# Substitutions in a minibinder against a TctD-like protein

The starting design was a helical minibinder of 63 residues, modelled against a TctD-like protein from Florideophyceae.

Target sequence: MCKQILLVDDDLDLAYAIKSYLSLENKKVTIVDNSRKALDLLNICLFDLVITDIMMPHMNGYELIVKIRQNMKWSNIPIICLTAKGMTQDRIKGYNLGCNAYLTKPFHPSELLSIIDSIFYNINLLKKSVDYQFSIEKELSKSTLSKNGVSNLTPREISVLKLLIRGLMNKEIASCLKLSTRNVEKYVSRLLNKTKTRNRTELAQFSWSNIMKANDGTRTRE

Starting binder sequence: PTIPETKQLIREILTEMIMIGQANQAKPGGPAYDRGRERMKELLVMLFEALAELERLEEAAAQ

Predicted starting complex, target first:
Amino acid sequence: MCKQILLVDDDLDLAYAIKSYLSLENKKVTIVDNSRKALDLLNICLFDLVITDIMMPHMNGYELIVKIRQNMKWSNIPIICLTAKGMTQDRIKGYNLGCNAYLTKPFHPSELLSIIDSIFYNINLLKKSVDYQFSIEKELSKSTLSKNGVSNLTPREISVLKLLIRGLMNKEIASCLKLSTRNVEKYVSRLLNKTKTRNRTELAQFSWSNIMKANDGTRTRE
Amino acid sequence: PTIPETKQLIREILTEMIMIGQANQAKPGGPAYDRGRERMKELLVMLFEALAELERLEEAAAQ
């Protein structure tokens, strides 16, 4: 429910005011005043987002970004740079090192909030897409299509269908399954015939529709 | 005052505090910095009062 944000800024008065603003919007903010403390907390706590200033003594924000992106446990955590350095080259450097947004001081706090909400919204969209793909693979493994009047699919036909639904082209499917492209075409043709669909797009839509009904979790009969 | 009105007041207070903090960070020292520090003190008092009012309103609504 509540997103965990790590705020790295050596101006503690400013950081506290930002924390208070974001807390009013249901964000939990943890403040540290340097990059070393930020890395220490990342080792022991889970954070959904890092906001960091660039201009810090000893380890600056660019160095912090590099260390975060090099660690496989943290490499996908979104990073917002929040800094007085607004020159085009400063911003380009931040993006090249892996920040997801770069906001120059002075900023209005509603702008920061909008960026945060946008990042979390987009992550949630991607997460739903991945969960949907896993759900499709699970239902195909259960032979769910047979329950909807489709002829029994062979294990090889199921393997081809799983990759087809994920959007792979016949050549890519052939590579994944160590088959010739011609053999994949034959399996697709068999799938079209067994599902009574006319083309690849119709096959994917039919399979998704039947999987979505079965994966709803609230119905087992139709 | 309502809970949404009190939250909006708190947002406005925090917004001004954030803008002053950034200005003071960019240009430390001098009369503008000193005025900003004095305004910050006023805003902290206002913030404390608004947060206390919000707590009171939220407790009353929970009854």
């Amino acid at each position: 429910m509540c997103k965990q944000i790590l705020l790295v800024d050596d101006d503690l008065d400013l950081a506290y005011a930002i924390k208070s603003y974001l807390s009013l919007e249901n964000k939990k903010v943890t403040i540290v005043d340097n990059s070393r403390k930020a890395l220490d907390l990342l080792n022991i706590c889970l954070f959904d987002l890092v906001i960091t200033d660039i201009m810090m003594p000893h380890m600056n924000g660019y160095e912090l970004i590099v260390k975060i992106r090099q660690n496989m446990k943290w490499s996908n955590i979104p990073i917002i740079c929040l800094t007085a350095k607004g020159m085009t080259q400063d911003r380009i450097k931040g993006y090249n090192l892996g920040c997801n947004a770069y906001l120059t001081k002075p900023f209005h706090p509603s702008e920061l909030l909008s960026i945060i909400d946008s990042i979390f919204y987009n992550i949630n969209l991607l997460k739903k897409s991945v969960d949907y793909q896993f759900s499709i693979e699970k239902e195909l493994s259960k032979s769910t299509l047979s329950k909807n009047g489709v002829s029994n699919l062979t294990p090889r036909e199921i393997s081809v269908l799983k990759l087809l639904i994920r959007g792979l082209m016949n050549k890519e499917i052939a590579s994944c399954l160590k088959l010739s492209t011609r053999n994949v075409e034959k399996y697709v043709s068999r799938l079209l015939n067994k599902t009574k669909t006319r083309n690849r797009t119709e096959l994917a839509q039919f399979s998704w529709s039947n999987i979505m009904k079965a994966n709803d979790g609230t119905r087992t009969r139709e | 005052p309502t809970i949404p009105e009190t939250k909006q007041l708190i947002r406005e207070i925090l917004t001004e505090m954030i803008m002053i903090g950034q200005a003071n960070q960019a240009k430390p020292g001098g009369p503008a910095y000193d005025r900003g520090r004095e305004r910050m003190k006023e805003l902290l008092v206002m913030l404390f009062e608004a947060l206390a009012e919000l707590e009171r309103l939220e407790e009353a609504a929970a009854q």

All structures and binding outcomes here were computed, not measured.

The binder lay against the target along its first helix. Its Lys7 and Ile10 rested on target Leu24, Arg11 paired with target Glu25, and Leu14 and Thr15 met target Tyr21 and Pro109, respectively. Further along, binder Ile18 sat among hydrophobic side chains, while Gln22 and Gln25 reached the target loops bearing Phe107 and Asp11. Each trial was compared with the baseline, the best design up to that point.

## Trial 1: Arg11→Trp

Binder Arg11 lay against target Tyr21 and Leu24 and formed a salt bridge with Glu25. The binder bearing Arg11→Trp was predicted to engage the target less tightly than the baseline. No reliable pose emerged, but tryptophan cannot form a salt bridge, which may account for the loss.

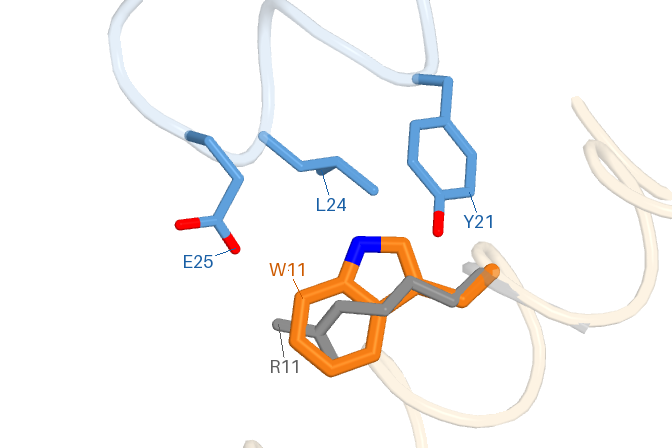
Arg11→Trp, with the old side chain in gray, the new one in orange, and target Tyr21, Leu24 and Glu25 in blue. Each close-up shows one of several predicted models, with close polar atoms joined by dashes; the text follows the consensus of the predictions, so the two can differ.

## Trial 2: Met19→Glu

Binder Met19 only grazed target Pro106, Phe107 and His108. When Met19→Glu was made, predicted binding went down. The variant's placement was uncertain, though a charge may be costly beside this partly nonpolar loop.

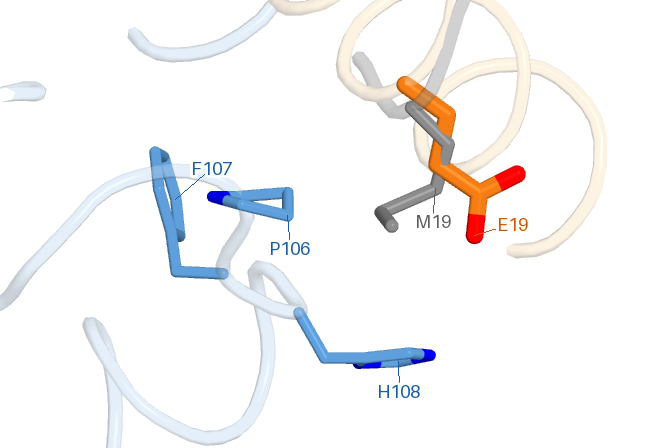
Met19→Glu beside target Pro106, Phe107 and His108.

## Trial 3: Arg11→Leu + Gln22→Tyr

Binder Arg11 paired with target Glu25, while Gln22 touched target Leu14, Lys105, Pro106 and Phe107 and hydrogen-bonded to the Phe107 backbone. In a word, the prediction for Arg11→Leu + Gln22→Tyr was worse. The complex could not be modelled with confidence. The lost charge, crowding by tyrosine, or both could have been responsible.

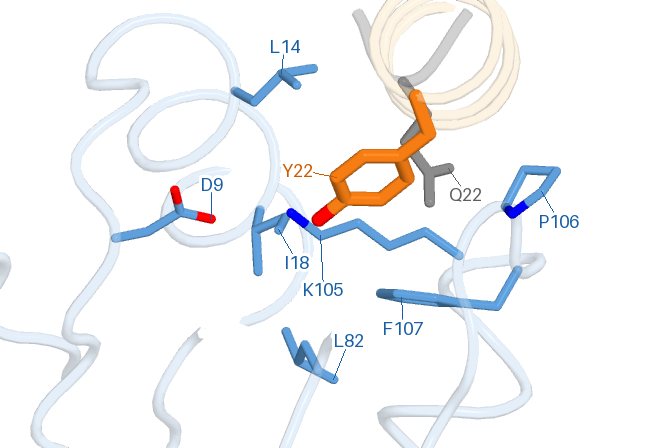
Gln22→Tyr among target residues including Leu14, Lys105, Pro106 and Phe107.

## Trial 4: Arg11→Lys + Leu54→Glu

Binder Arg11 spanned target Tyr21, Leu24 and Glu25, and Leu54, on the second helix, brushed target Leu24. Given Arg11→Lys + Leu54→Glu, modelled binding dropped, and no dependable pose was obtained. Lysine may mimic arginine poorly despite its charge, or glutamate may be unwelcome near the target leucine.

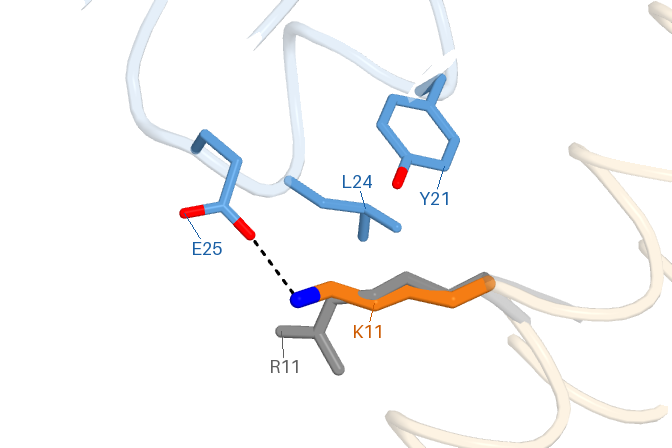
Arg11→Lys beside target Tyr21, Leu24 and Glu25.

## Trial 5: Leu14→Ala

Binder Leu14 pressed against target Ser20 and Tyr21. The Leu14→Ala variant's affinity was estimated to be far higher than that of the starting design, and it became the baseline.

Alanine still touched target Tyr21, although binder Ile18 no longer did. Binder Met17 now reached target Ala17, and binder Leu47 reached target Ser20. Leucine had probably acted as a wedge, so that trimming it let both binder helices settle against the target.

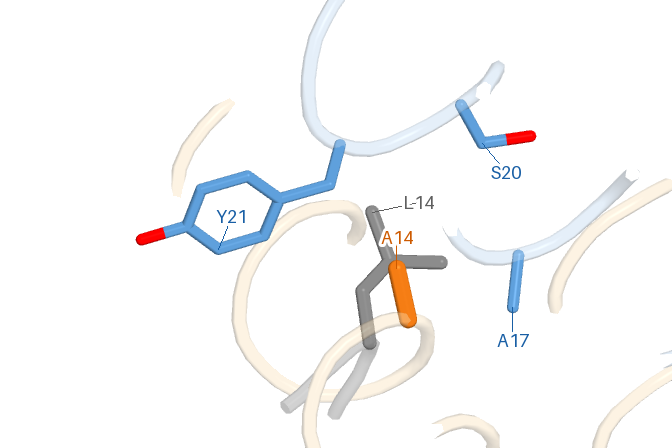
Binder Leu14→Ala opposite target Ala17, Ser20 and Tyr21.

## Trial 6: Ile18→Arg

Binder Ile18 nestled among target Leu14, Ala17, Ile18, Phe107 and Pro109. With Ile18→Arg, the binder was expected to engage the target far less tightly than the baseline. It had no well-defined pose, plausibly because this hydrophobic pocket offers nothing to compensate a buried charge.

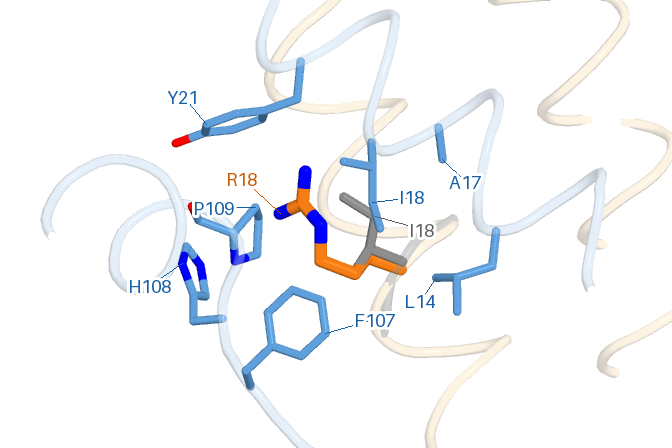
Binder Ile18→Arg, overlaid on the earlier pose, with target Leu14, Ile18, Phe107, Pro109 and their neighbours.

## Trial 7: Ile10→Arg

Binder Ile10 leaned on target Leu24. Once Ile10→Arg was made, computed binding went down sharply. The binder could not be placed reliably. A compact hydrophobic side chain probably covers the target leucine better than a long, charged one.

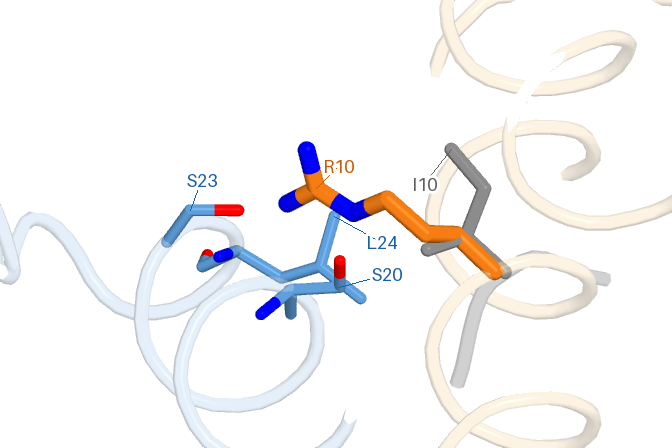
Ile10→Arg, overlaid on the earlier pose, near target Ser20, Ser23 and Leu24.

## Trial 8: Arg11→Phe

Binder Arg11 still touched target Tyr21 and Leu24 and paired with Glu25. The predicted effect of Arg11→Phe could be summed up as worse. The ring lay against the same target residues but formed no salt bridge, suggesting that packing alone does not replace the charge pair.

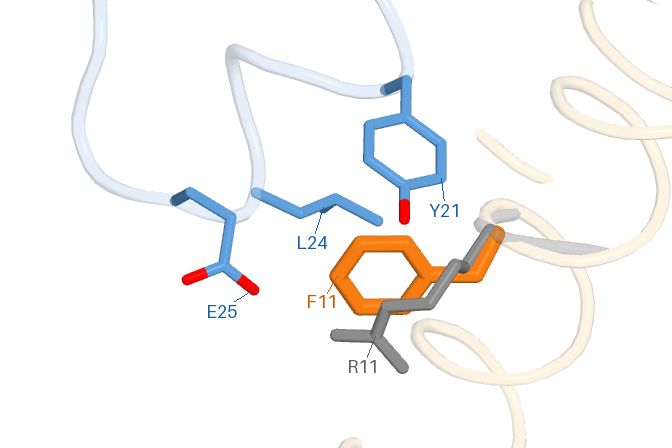
Arg11→Phe beside target Tyr21, Leu24 and Glu25.

## Trial 9: Ala14→Ser + Met17→Trp

Binder Ala14 touched target Tyr21, and binder Met17 touched target Ala17. With Ala14→Ser + Met17→Trp, predicted binding dropped steeply, leaving no trustworthy pose. Tryptophan may have forced the helices apart, or serine may have buried an unpaired hydroxyl; their effects were not separated.

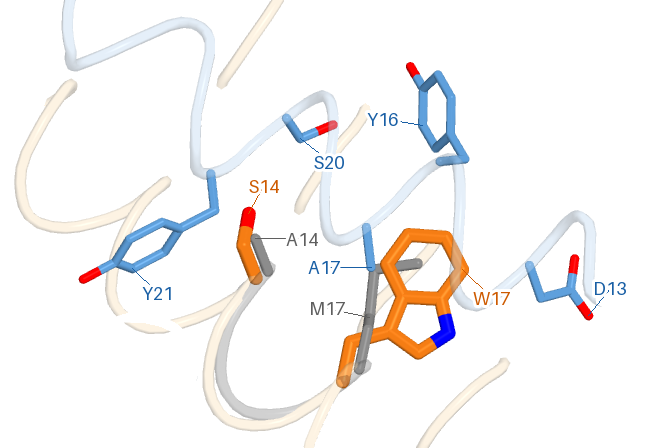
Ala14→Ser + Met17→Trp opposite target Asp13, Tyr16, Ala17, Ser20 and Tyr21.

## Trial 10: Ile18→Met + Gln22→Leu

Binder Ile18 filled the hydrophobic pocket, and Gln22 hydrogen-bonded to the backbone of target Phe107. The affinity of the Ile18→Met + Gln22→Leu variant was estimated to be far lower than the baseline's. Its binding geometry was unresolved. Flexible methionine may fit the pocket less well than branched isoleucine, but leucine's shape could also have contributed.

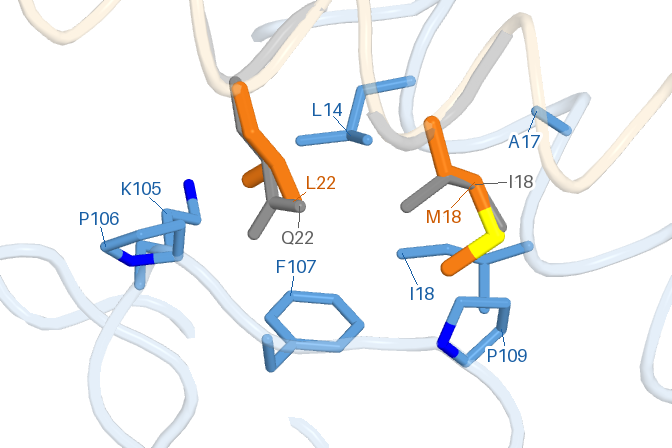
Binder Ile18→Met + Gln22→Leu, overlaid on the earlier pose, with target residues including Leu14, Ile18, Pro106 and Phe107.

## Trial 11: Leu51→Glu

Leu51, on the binder's second helix, made only glancing contact with target Ser20. The binder bearing Leu51→Glu was predicted to engage the target far more tightly than the baseline, and the substitution was carried forward with Leu14→Ala.

Glutamate hydrogen-bonded to target Tyr16 and Ser20. Both carry hydroxyl groups, so this edge of the site probably suits a hydrogen-bond acceptor better than a hydrocarbon.

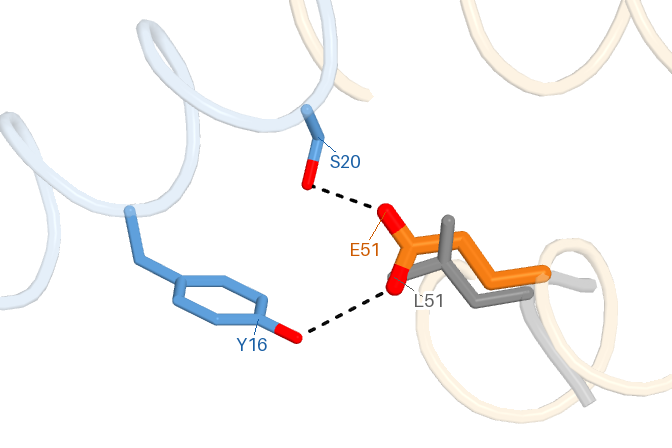
Leu51→Glu beside target Tyr16 and Ser20.

## Trial 12: Gly21→Ala + Leu44→Lys

Binder Gly21 scarcely reached target Asp11, and binder Leu44 rested on target Tyr16. When Gly21→Ala + Leu44→Lys was made, modelled binding went up, and both substitutions joined the baseline.

Ala21 fitted against target Asp13 and Leu14, while binder Lys44 and Arg37 formed salt bridges with Asp13. Binder Arg11 lost contact with target Leu24, and Gln25 lost its hydrogen bond to target Asp11. Added packing, a steadier helix and charge pairing are all plausible causes, so neither substitution can be credited alone.

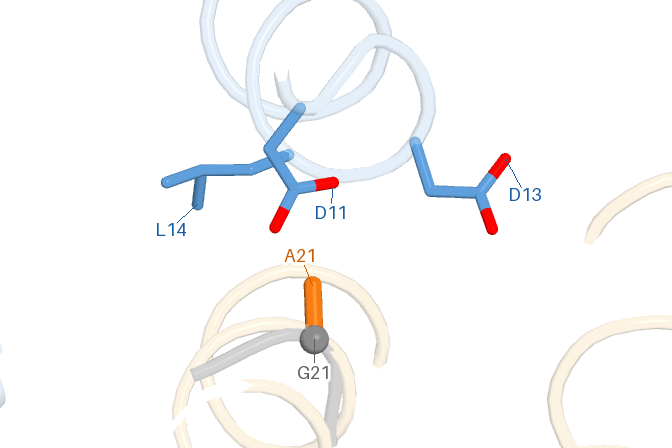
Gly21→Ala near target Asp11, Asp13 and Leu14.

## Trial 13: Asp34→Glu

Binder Asp34 had no lasting contact with the target. In a word, the prediction for Asp34→Glu was neutral, and the baseline was kept. Glutamate likewise found no steady partner. The salt bridge from binder Arg37 to target Asp13 disappeared, which suggests that it contributed little.

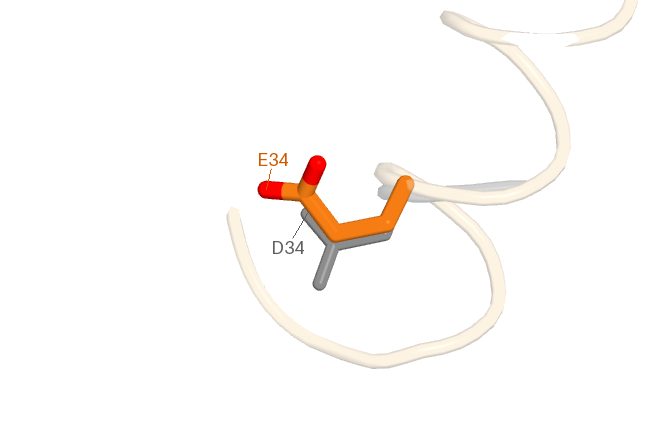
Asp34→Glu, with no target residue near enough to be drawn.

## Trial 14: Gln22→Arg + Gln25→Asp

Binder Gln22 met target Leu14, Pro106 and Phe107, and Gln25 hydrogen-bonded to target Lys105. Given Gln22→Arg + Gln25→Asp, computed binding dropped.

Neither new residue held a steady contact, and binder Ala21 and Arg37 lost touch with target Asp13. New packing by binder Ala14, Lys44 and Glu51 apparently did not make up for releasing the target's loops.

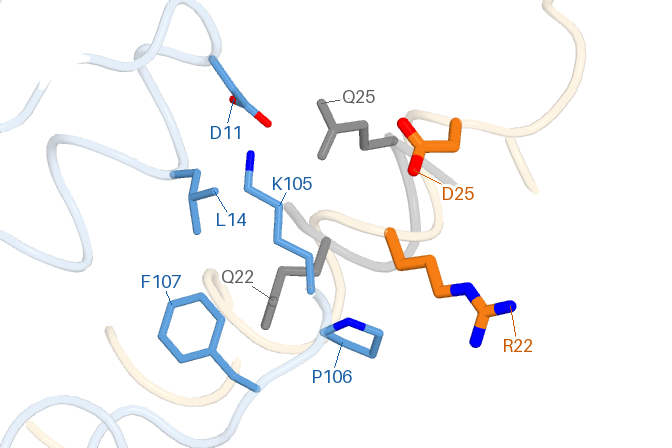
Gln22→Arg + Gln25→Asp near target Asp11, Leu14, Lys105, Pro106 and Phe107.

## Trial 15: Gln22→Val

Binder Gln22 supplied both packing and a hydrogen bond to the backbone of target Phe107. The Gln22→Val variant's affinity was estimated to be close to the baseline's, and glutamine was retained.

Valine lay against target Leu14, Lys105 and Pro106. Elsewhere, binder Ala14, Met19 and Gln25 gained contacts with target Ala17, His108 and Asp11, respectively, while binder Ala21 and Arg37 released target Asp13. The backbone hydrogen bond thus seemed dispensable when other contacts compensated.

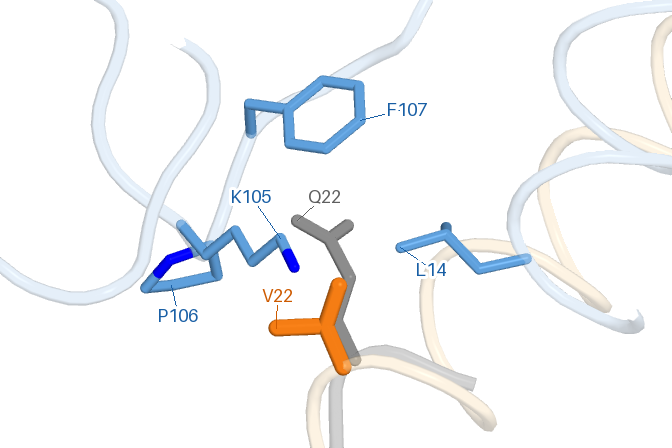
Gln22→Val beside target Leu14, Lys105, Pro106 and Phe107.

## Trial 16: Leu47→Tyr

Binder Leu47 sat against target Ser20. Bearing Leu47→Tyr, the binder was expected to engage the target less tightly than the baseline. Tyrosine kept that contact and the first helix gained some packing, but binder Glu51 lost its hydrogen bond to Ser20. The larger ring may have disturbed this polar pairing.

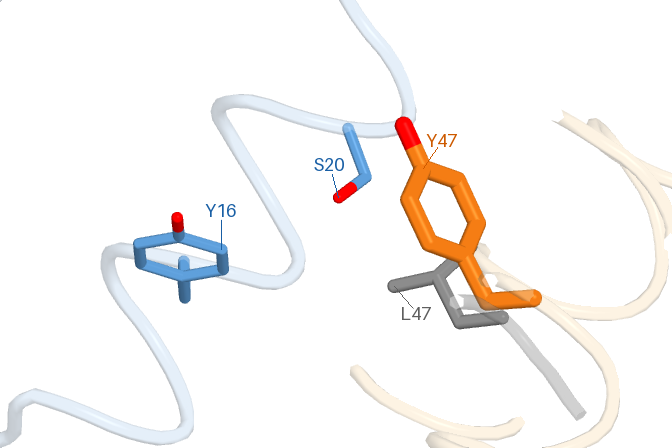
Leu47→Tyr beside target Tyr16 and Ser20.

## Trial 17: Pro31→Glu

Pro31, in the binder's second helix, made no consistent contact with the target. When Pro31→Glu was made, predicted binding stayed about the same, and the baseline was unchanged. Glutamate made no steady contact either, presumably because the position lies away from the interface.

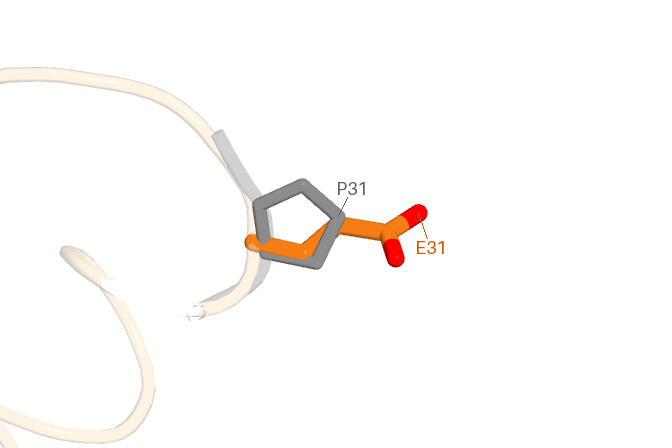
Pro31→Glu, with no target residue close enough to appear.

## Trial 18: Ala14→Met

Binder Ala14 lay against target Tyr21. Given Ala14→Met, modelled binding dropped sharply. Methionine touched target Ser20 and Tyr21, as leucine had, and binder Ile18 and Gln25 regained some packing. However, binder Lys7, Met17 and Arg37 lost their contacts with target Leu24, Ala17 and Asp13, respectively. Bulk here had probably propped the interface open again.

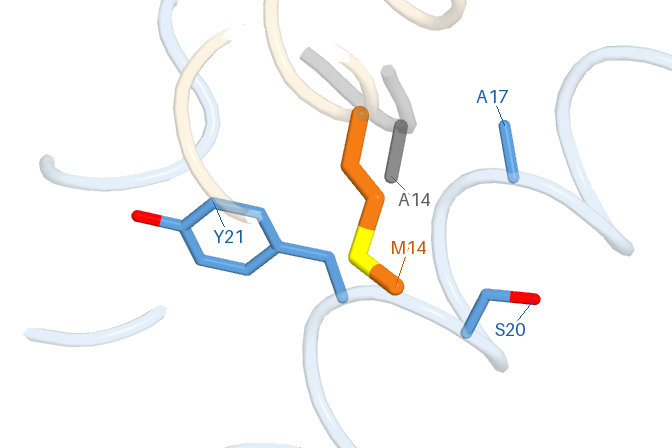
Ala14→Met opposite target Ala17, Ser20 and Tyr21.

## Leu14→Ala + Gly21→Ala + Leu44→Lys + Leu51→Glu

The best design was that of trial 12, which carried these substitutions and was predicted to bind far better than the start, in a confidently modelled pose.

Final binder sequence: PTIPETKQLIREIATEMIMIAQANQAKPGGPAYDRGRERMKELKVMLFEAEAELERLEEAAAQ

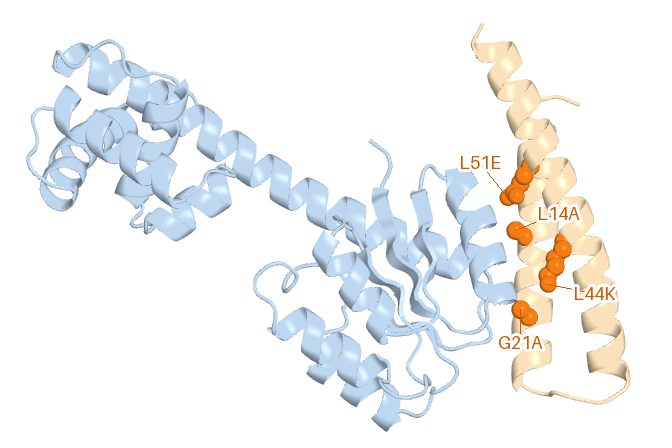
The final complex, with the target in pale blue, the binder in pale orange, and side chains that differ from the start as orange spheres.

## What the target wants from a binder

The predictions favored a closely seated first helix, with binder Ile18 in the pocket around target Leu14, Phe107 and Pro109, Ile10 on target Leu24, and Arg11 paired with target Glu25. Binder position 14 did best with a small side chain, alanine far outperforming leucine and methionine. Position 22 accepted glutamine or valine, both of which stayed in contact with the target loop around Pro106.

On the second helix, the predictions favored polar partners for the target's polar edge, above all Glu51 facing target Ser20, with leucine preferred to tyrosine at neighbouring position 47. Binder Lys44 and Ala21, tested only together, helped around target Asp13, whereas glutamate at binder position 31 or 34 made little difference.

The changes to avoid in the binder, by these predictions, were bulk at position 14, arginine at 10 or 18, glutamate at 19, and an aromatic ring in place of Arg11.